# Reading a nanobody's interface with acylphosphatase

Target, a bacterial acylphosphatase: MTTAIHCLVRGQVQGVGYRAWCQGEAVTRGLSGWVRNRQSGDVETVLAGPSDIVNEMLAALWSGPAGASVSAVEGTPTEERPRGDFHVRPTV

Starting nanobody: QLQLVESGGGLVQAGGSMRLSCAASGTFFISDMGWHRQAPGKQRELVAKIFFDYNSYDDSVKGRFTISRDNTKNTVYLQMNSLKVEDTAVYYCAAKPSPSGDFGYWGQGTQVTVSS

Structure prediction before any mutation:
Amino acid sequence: MTTAIHCLVRGQVQGVGYRAWCQGEAVTRGLSGWVRNRQSGDVETVLAGPSDIVNEMLAALWSGPAGASVSAVEGTPTEERPRGDFHVRPTV
Amino acid sequence: QLQLVESGGGLVQAGGSMRLSCAASGTFFISDMGWHRQAPGKQRELVAKIFFDYNSYDDSVKGRFTISRDNTKNTVYLQMNSLKVEDTAVYYCAAKPSPSGDFGYWGQGTQVTVSS
Repeated sequence: MTTAIHCLVRGQVQGVGYRAWCQGEAVTRGLSGWVRNRQSGDVETVLAGPSDIVNEMLAALWSGPAGASVSAVEGTPTEERPRGDFHVRPTV
Repeated sequence: QLQLVESGGGLVQAGGSMRLSCAASGTFFISDMGWHRQAPGKQRELVAKIFFDYNSYDDSVKGRFTISRDNTKNTVYLQMNSLKVEDTAVYYCAAKPSPSGDFGYWGQGTQVTVSS
């Protein structure tokens, strides 16, 4: 079963390599989607793929790269259905 | 806003089984969710909570109850086996905004009645 979830990652998560780390982890797992910084300080991501794999990636978001300090991960099911690769998008 | 709605409660004989569901709507936290219960005349108590692969249970229900969740879905379950009369209570689904906080979001509850 496949699913897509929109997430906000809060904490000390910008300026620490989070987006590159997130893209690498998603690619390794074969997930589609995207990741970007928000001007609020959050990292925003859409993760799409098999439900089990997306769940594993959600657990990984709590860890992040070595410099990150994650205080919250919020999710919302999304109708967005990204296909293909996993992209880093511009900051908004 | 986050809304939690419990279902699956009802009347069951001692020794029986029941499965409770909690549906979440809107944005939900990828953080602790859990089940609490309140028996008549007693304070509300935590029964089980779940965070990814980490589950914890009140001693009174260990081995009998199983909490489950897929974090990509809006639903948390409580499988209750080998039910006892003392399990009779209103069962509430609850969510924490963050792992270090308190349960701050609550459903309206579903009644579970275990008859001997």

The site spans target strand residues T3, I5, R10 and S71 to P77, and a helix face running from S51 to W62. The nanobody's CDR1 loop lies along the strand, with F28 and I30 making backbone hydrogen bonds to target G75 and V73, while CDR2 and CDR3 reach the helix.

Residues belong to the nanobody unless marked as the target's, and numbering is sequential along each chain, not an antibody scheme. All structures and binding effects here are computed estimates that experiments would have to confirm.

## F28W/F29G

Q: What does F28W/F29G do in CDR1?

A: Predicted affinity falls below the start's. F28 rests against target I5, G75, T76 and P77, and F29 against target E74. The mutant has no reliable pose, so the effects of enlarging one ring and removing the other are unclear.

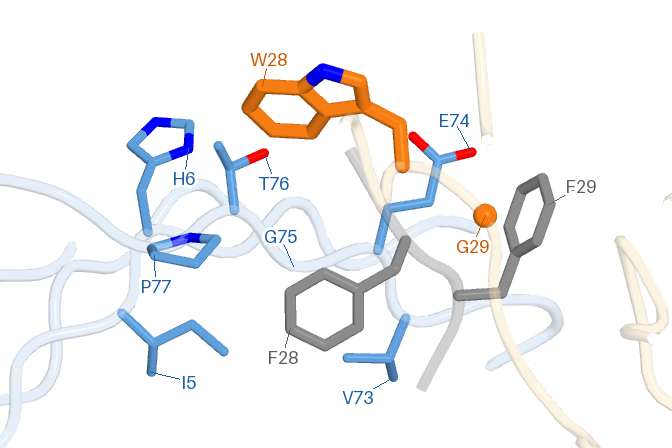
F28W/F29G laid onto the starting pose by target I5 and V73 to P77, with old side chains gray, new ones orange and target residues blue. Here and below, any dashes link polar atoms that lie close in one sampled model; the text goes by what most predictions agree on, which may be fewer bonds.

## F29Y/F52E

Q: How does F29Y/F52E compare with the start?

A: It is a poorer predicted binder, with an uncertain pose. F52 in CDR2 covers target L58 and A59, a nonpolar patch that may suit glutamate badly, though the added hydroxyl at 29 could also matter.

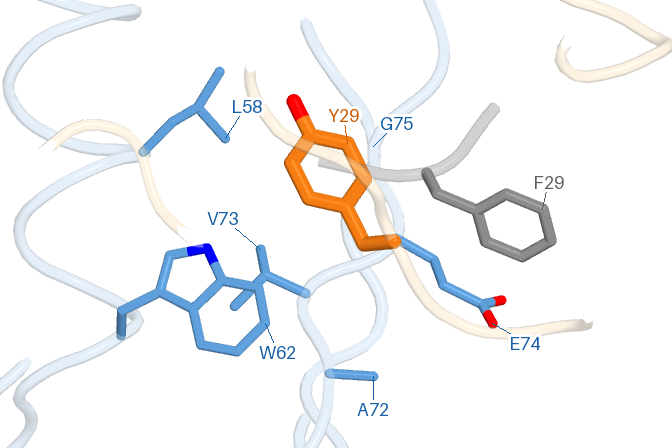
F29Y near target L58, W62 and A72 to G75.

## F28N/F29K

Q: What follows from the polar swaps F28N/F29K?

A: The mutant underperforms the start in silico. Both rings that lay against the strand are gone, which plausibly costs packing, but the new contacts cannot be assigned.

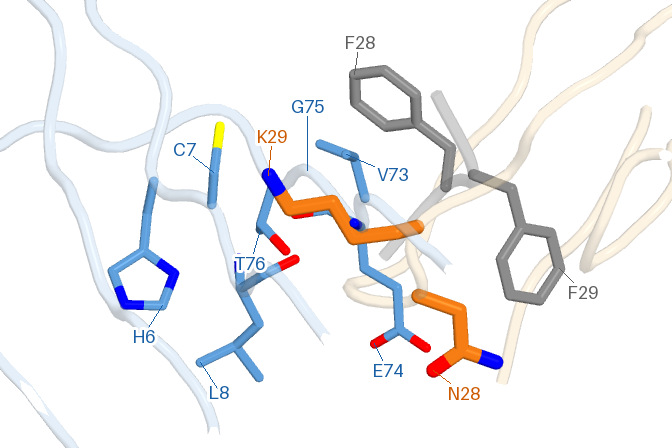
F28N/F29K laid onto the starting pose by target H6 to L8 and V73 to T76.

## F28L/F52A

Q: How do the smaller side chains of F28L/F52A fare?

A: Predicted affinity falls. No dependable pose emerges, but leucine and alanine offer less surface to the strand and helix, suggesting that nonpolar character alone is insufficient.

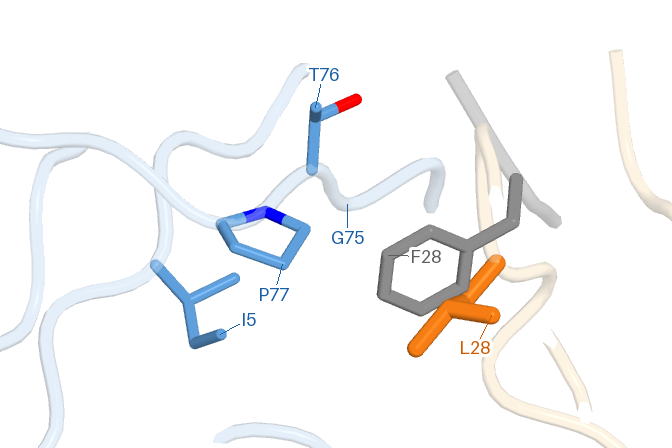
F28L beside target I5, G75, T76 and P77.

## F29I/F103W

Q: What happens with F29I/F103W?

A: This is a poorer predicted binder, so the start remains the best design so far. F29 contacts target E74, whereas F103 in CDR3 has no stable target contact. The mutant's placement is unresolved, and either swap could be responsible.

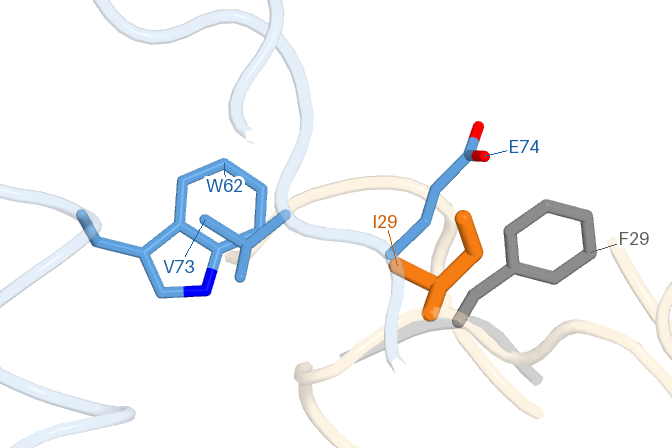
F29I near target W62, V73 and E74.

## D32P/P97R

Q: What does D32P/P97R do across CDR1 and CDR3?

A: Predicted affinity rises sharply, and both swaps carry forward. P97 had no lasting contact, but R97 forms a salt bridge with target E74, despite lying near the positive target R10. Framework D70 also gains a hydrogen bond to target N55. Position 32 has no steady contact before or after, though proline might stiffen CDR1. The salt bridge is an attractive explanation, but neither swap is tested alone.

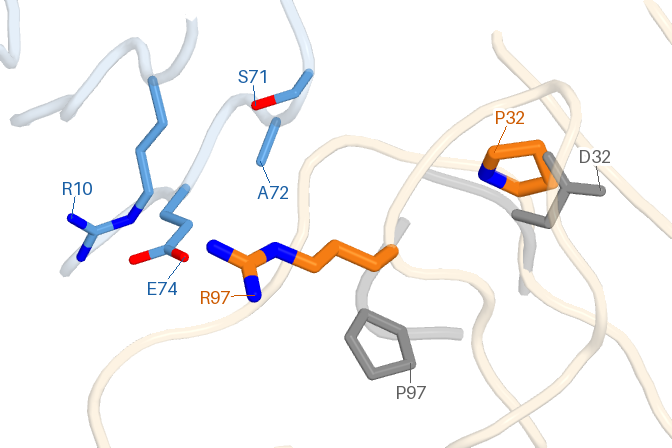
The D32P/P97R mutant near target R10, S71, A72 and E74.

## S31A

Q: What comes of removing a CDR1 hydroxyl with S31A?

A: The mutant outperforms its parent in silico and becomes the best design so far. Serine and alanine both only graze target W62, and F51 loses its packing on that ring, so the contacts do not explain the gain.

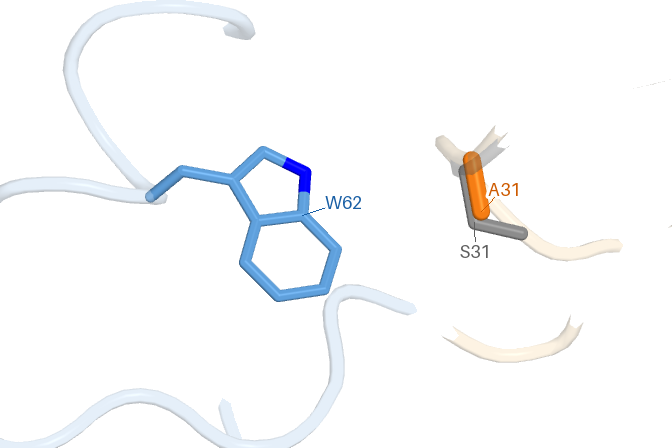
S31A beside target W62.

## G26R/R97K

Q: How does G26R/R97K fare?

A: It is a far poorer predicted binder, without a trustworthy pose. G26 skims target G75 and P77, while R97 leans on target A72 and pairs with target E74. Lysine keeps the charge but changes reach and hydrogen bonding, and arginine at 26 may crowd the loop.

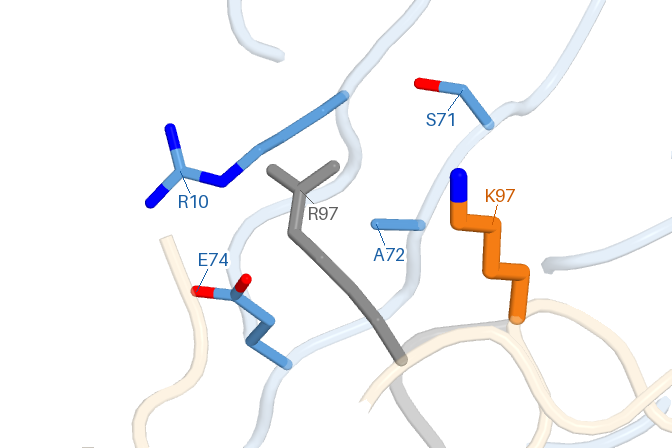
R97K near target R10, S71, A72 and E74.

## F29I/F103W with S31A/D32P/P97R

Q: What does F29I/F103W do in this newer background?

A: Predicted affinity falls steeply. The ring against target E74 is removed again, position 103 again starts without a steady contact, and the pose is uncertain. The retained swaps evidently do not make this pair acceptable.

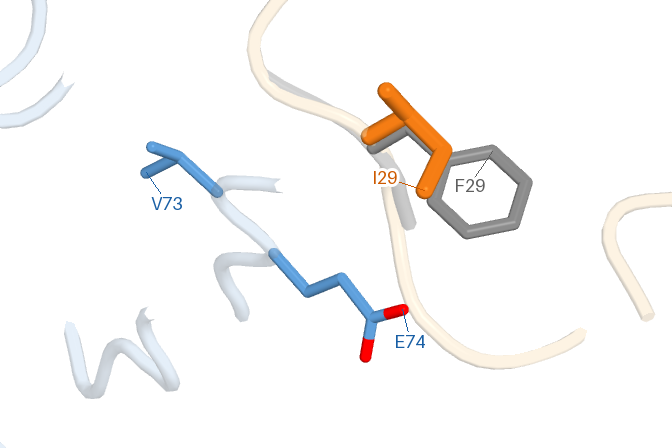
F29I beside target V73 and E74.

## R97T/S100R

Q: What if R97T/S100R moves the arginine along CDR3?

A: The mutant underperforms in silico. T97 loses the salt bridge and only brushes target W62, S71 and A72. R100, like S100, finds no stable partner, although F51 regains its packing on target W62. Where the charge sits appears to matter.

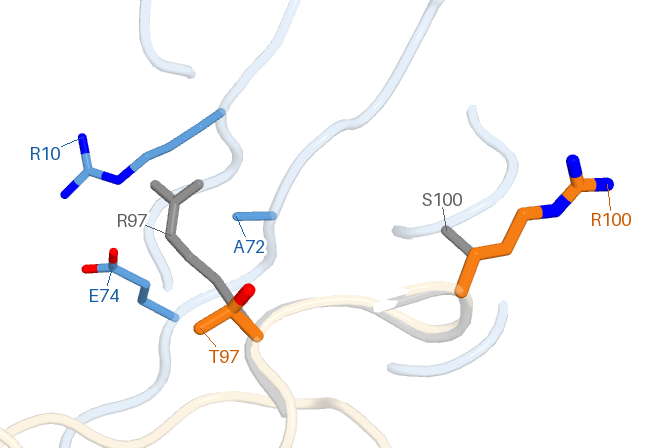
R97T/S100R with target R10, A72 and E74.

## G26N/N55I

Q: What is the effect of G26N/N55I, in CDR1 and CDR2?

A: This is a better predicted binder, and both swaps are kept. N26 lightly touches target T76 as well as target G75 and P77, while nanobody position 55 has no steady contact in either form. T27 stops packing against target E74, and F28 against target I5 and T76. These contacts leave the gain unexplained.

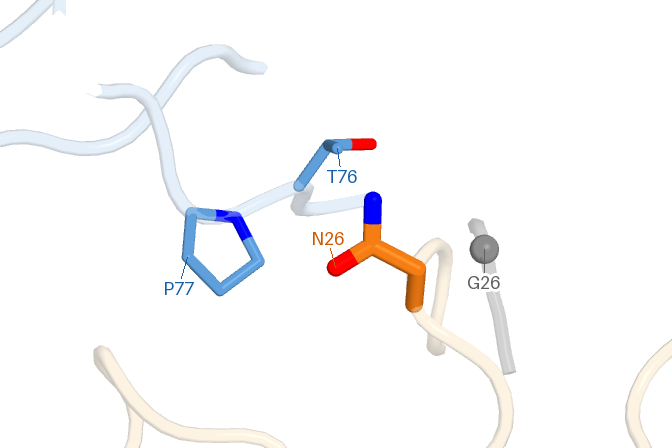
G26N beside target T76 and P77.

## F28W/F51H

Q: How do the different rings of F28W/F51H perform?

A: Predicted affinity falls far below that of the best design so far. F28 lies against target G75 and P77, while F51 hardly meets target W62. Both mutants containing F28W lose ground, hinting that tryptophan fits poorly, but neither isolates it or gives a reliable pose.

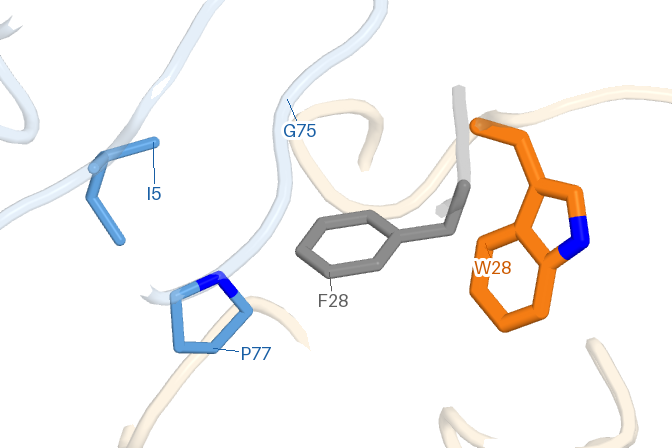
F28W near target I5, G75 and P77.

## F29I

Q: What does F29I do alone?

A: It makes a much poorer predicted binder with no settled pose, so this swap is harmful even without F103W. A flat ring may cover the aliphatic stem of target E74, or support CDR1's shape, better than branched isoleucine.

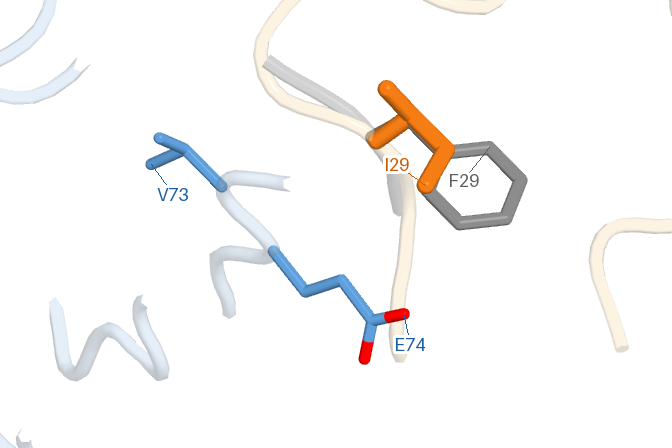
F29I with target V73 and E74.

## R97I

Q: How does the nonpolar swap R97I fare?

A: It underperforms badly in silico. I97 just grazes target W62, F28 loses its packing on target G75 and P77, and D70 loses a hydrogen bond to target S51. In the parent, R97 sits near target R10 but no longer shows a clear salt bridge, so its direct contacts do not explain the loss. Arginine may help hold the wider interface in position.

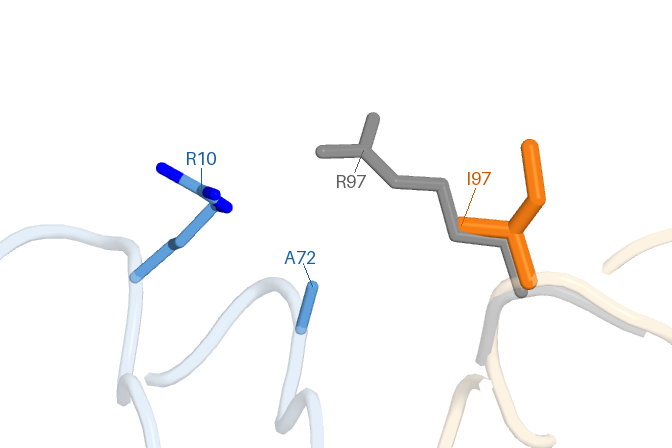
R97I near target R10 and A72.

## T27Q/F29S

Q: What results from T27Q/F29S in CDR1?

A: Predicted affinity falls sharply, and the pose is uncertain. Longer glutamine may miss T27's hydrogen bond to target T76, while serine offers little to replace F29's ring against target E74.

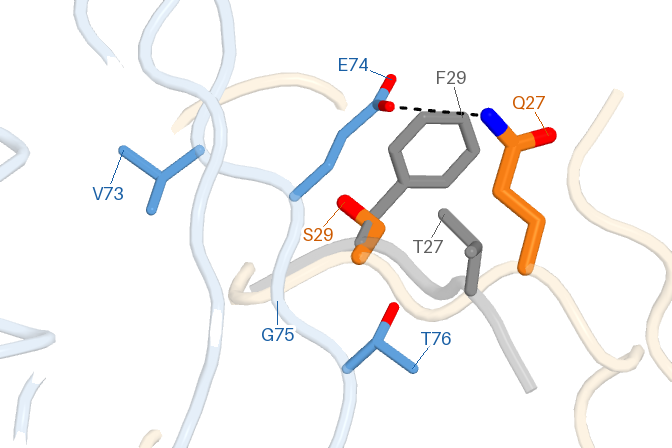
T27Q/F29S beside target V73 to T76.

## F51S/R97K

Q: How does F51S/R97K compare with the best design so far?

A: It is a far poorer predicted binder that cannot be placed reliably. Beforehand, F51 only skims target W62 and R97 lies near target R10. Lysine may be a poor substitute for arginine, although both R97K mutants carry a second swap.

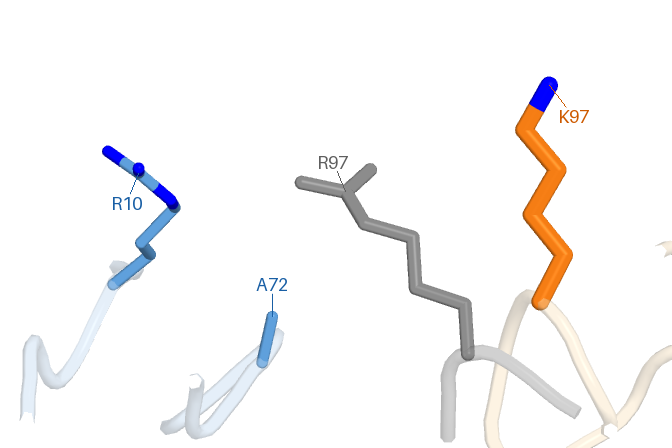
R97K laid onto the earlier pose near target R10 and A72.

## What this target wants

The best design overall carries G26N/S31A/D32P/N55I/P97R and is a far better predicted binder than the start, with a confidently modelled interface.

Its sequence: QLQLVESGGGLVQAGGSMRLSCAASNTFFIAPMGWHRQAPGKQRELVAKIFFDYISYDDSVKGRFTISRDNTKNTVYLQMNSLKVEDTAVYYCAAKRSPSGDFGYWGQGTQVTVSS

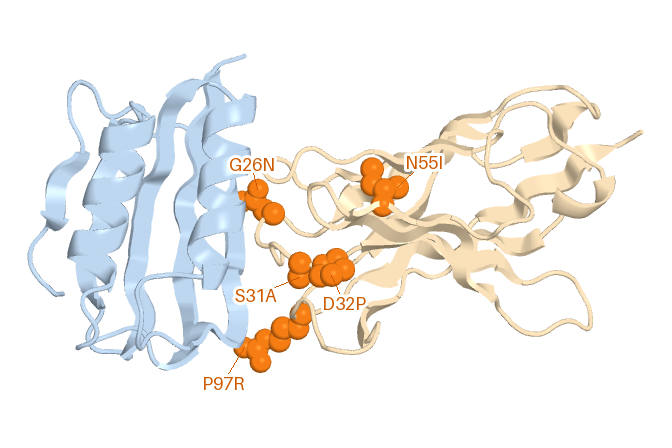
The final complex, with the target pale blue, the nanobody pale orange and side chains that differ from the start as orange spheres.

The predictions favor a CDR1 that pairs with the target strand through the backbones of F28 and I30. They favor keeping phenylalanine at 28 and especially 29, alongside T27's hydrogen bond to target T76 and nonpolar I30 against target L58 and V73. On the helix, F52 covers target L58 and A59, and S98 and P99 meet target W62. Framework residues 70 to 73 add hydrogen bonds and packing with target T3, S51, V54 and N55.

Arginine is the favored residue at 97, near target E74, and alanine is preferred to serine at 31. P32, N26 and I55 are supported only as members of paired swaps. The predictions argue against replacing R97 or F29 and, less directly, against changing the rings at 28 and 52.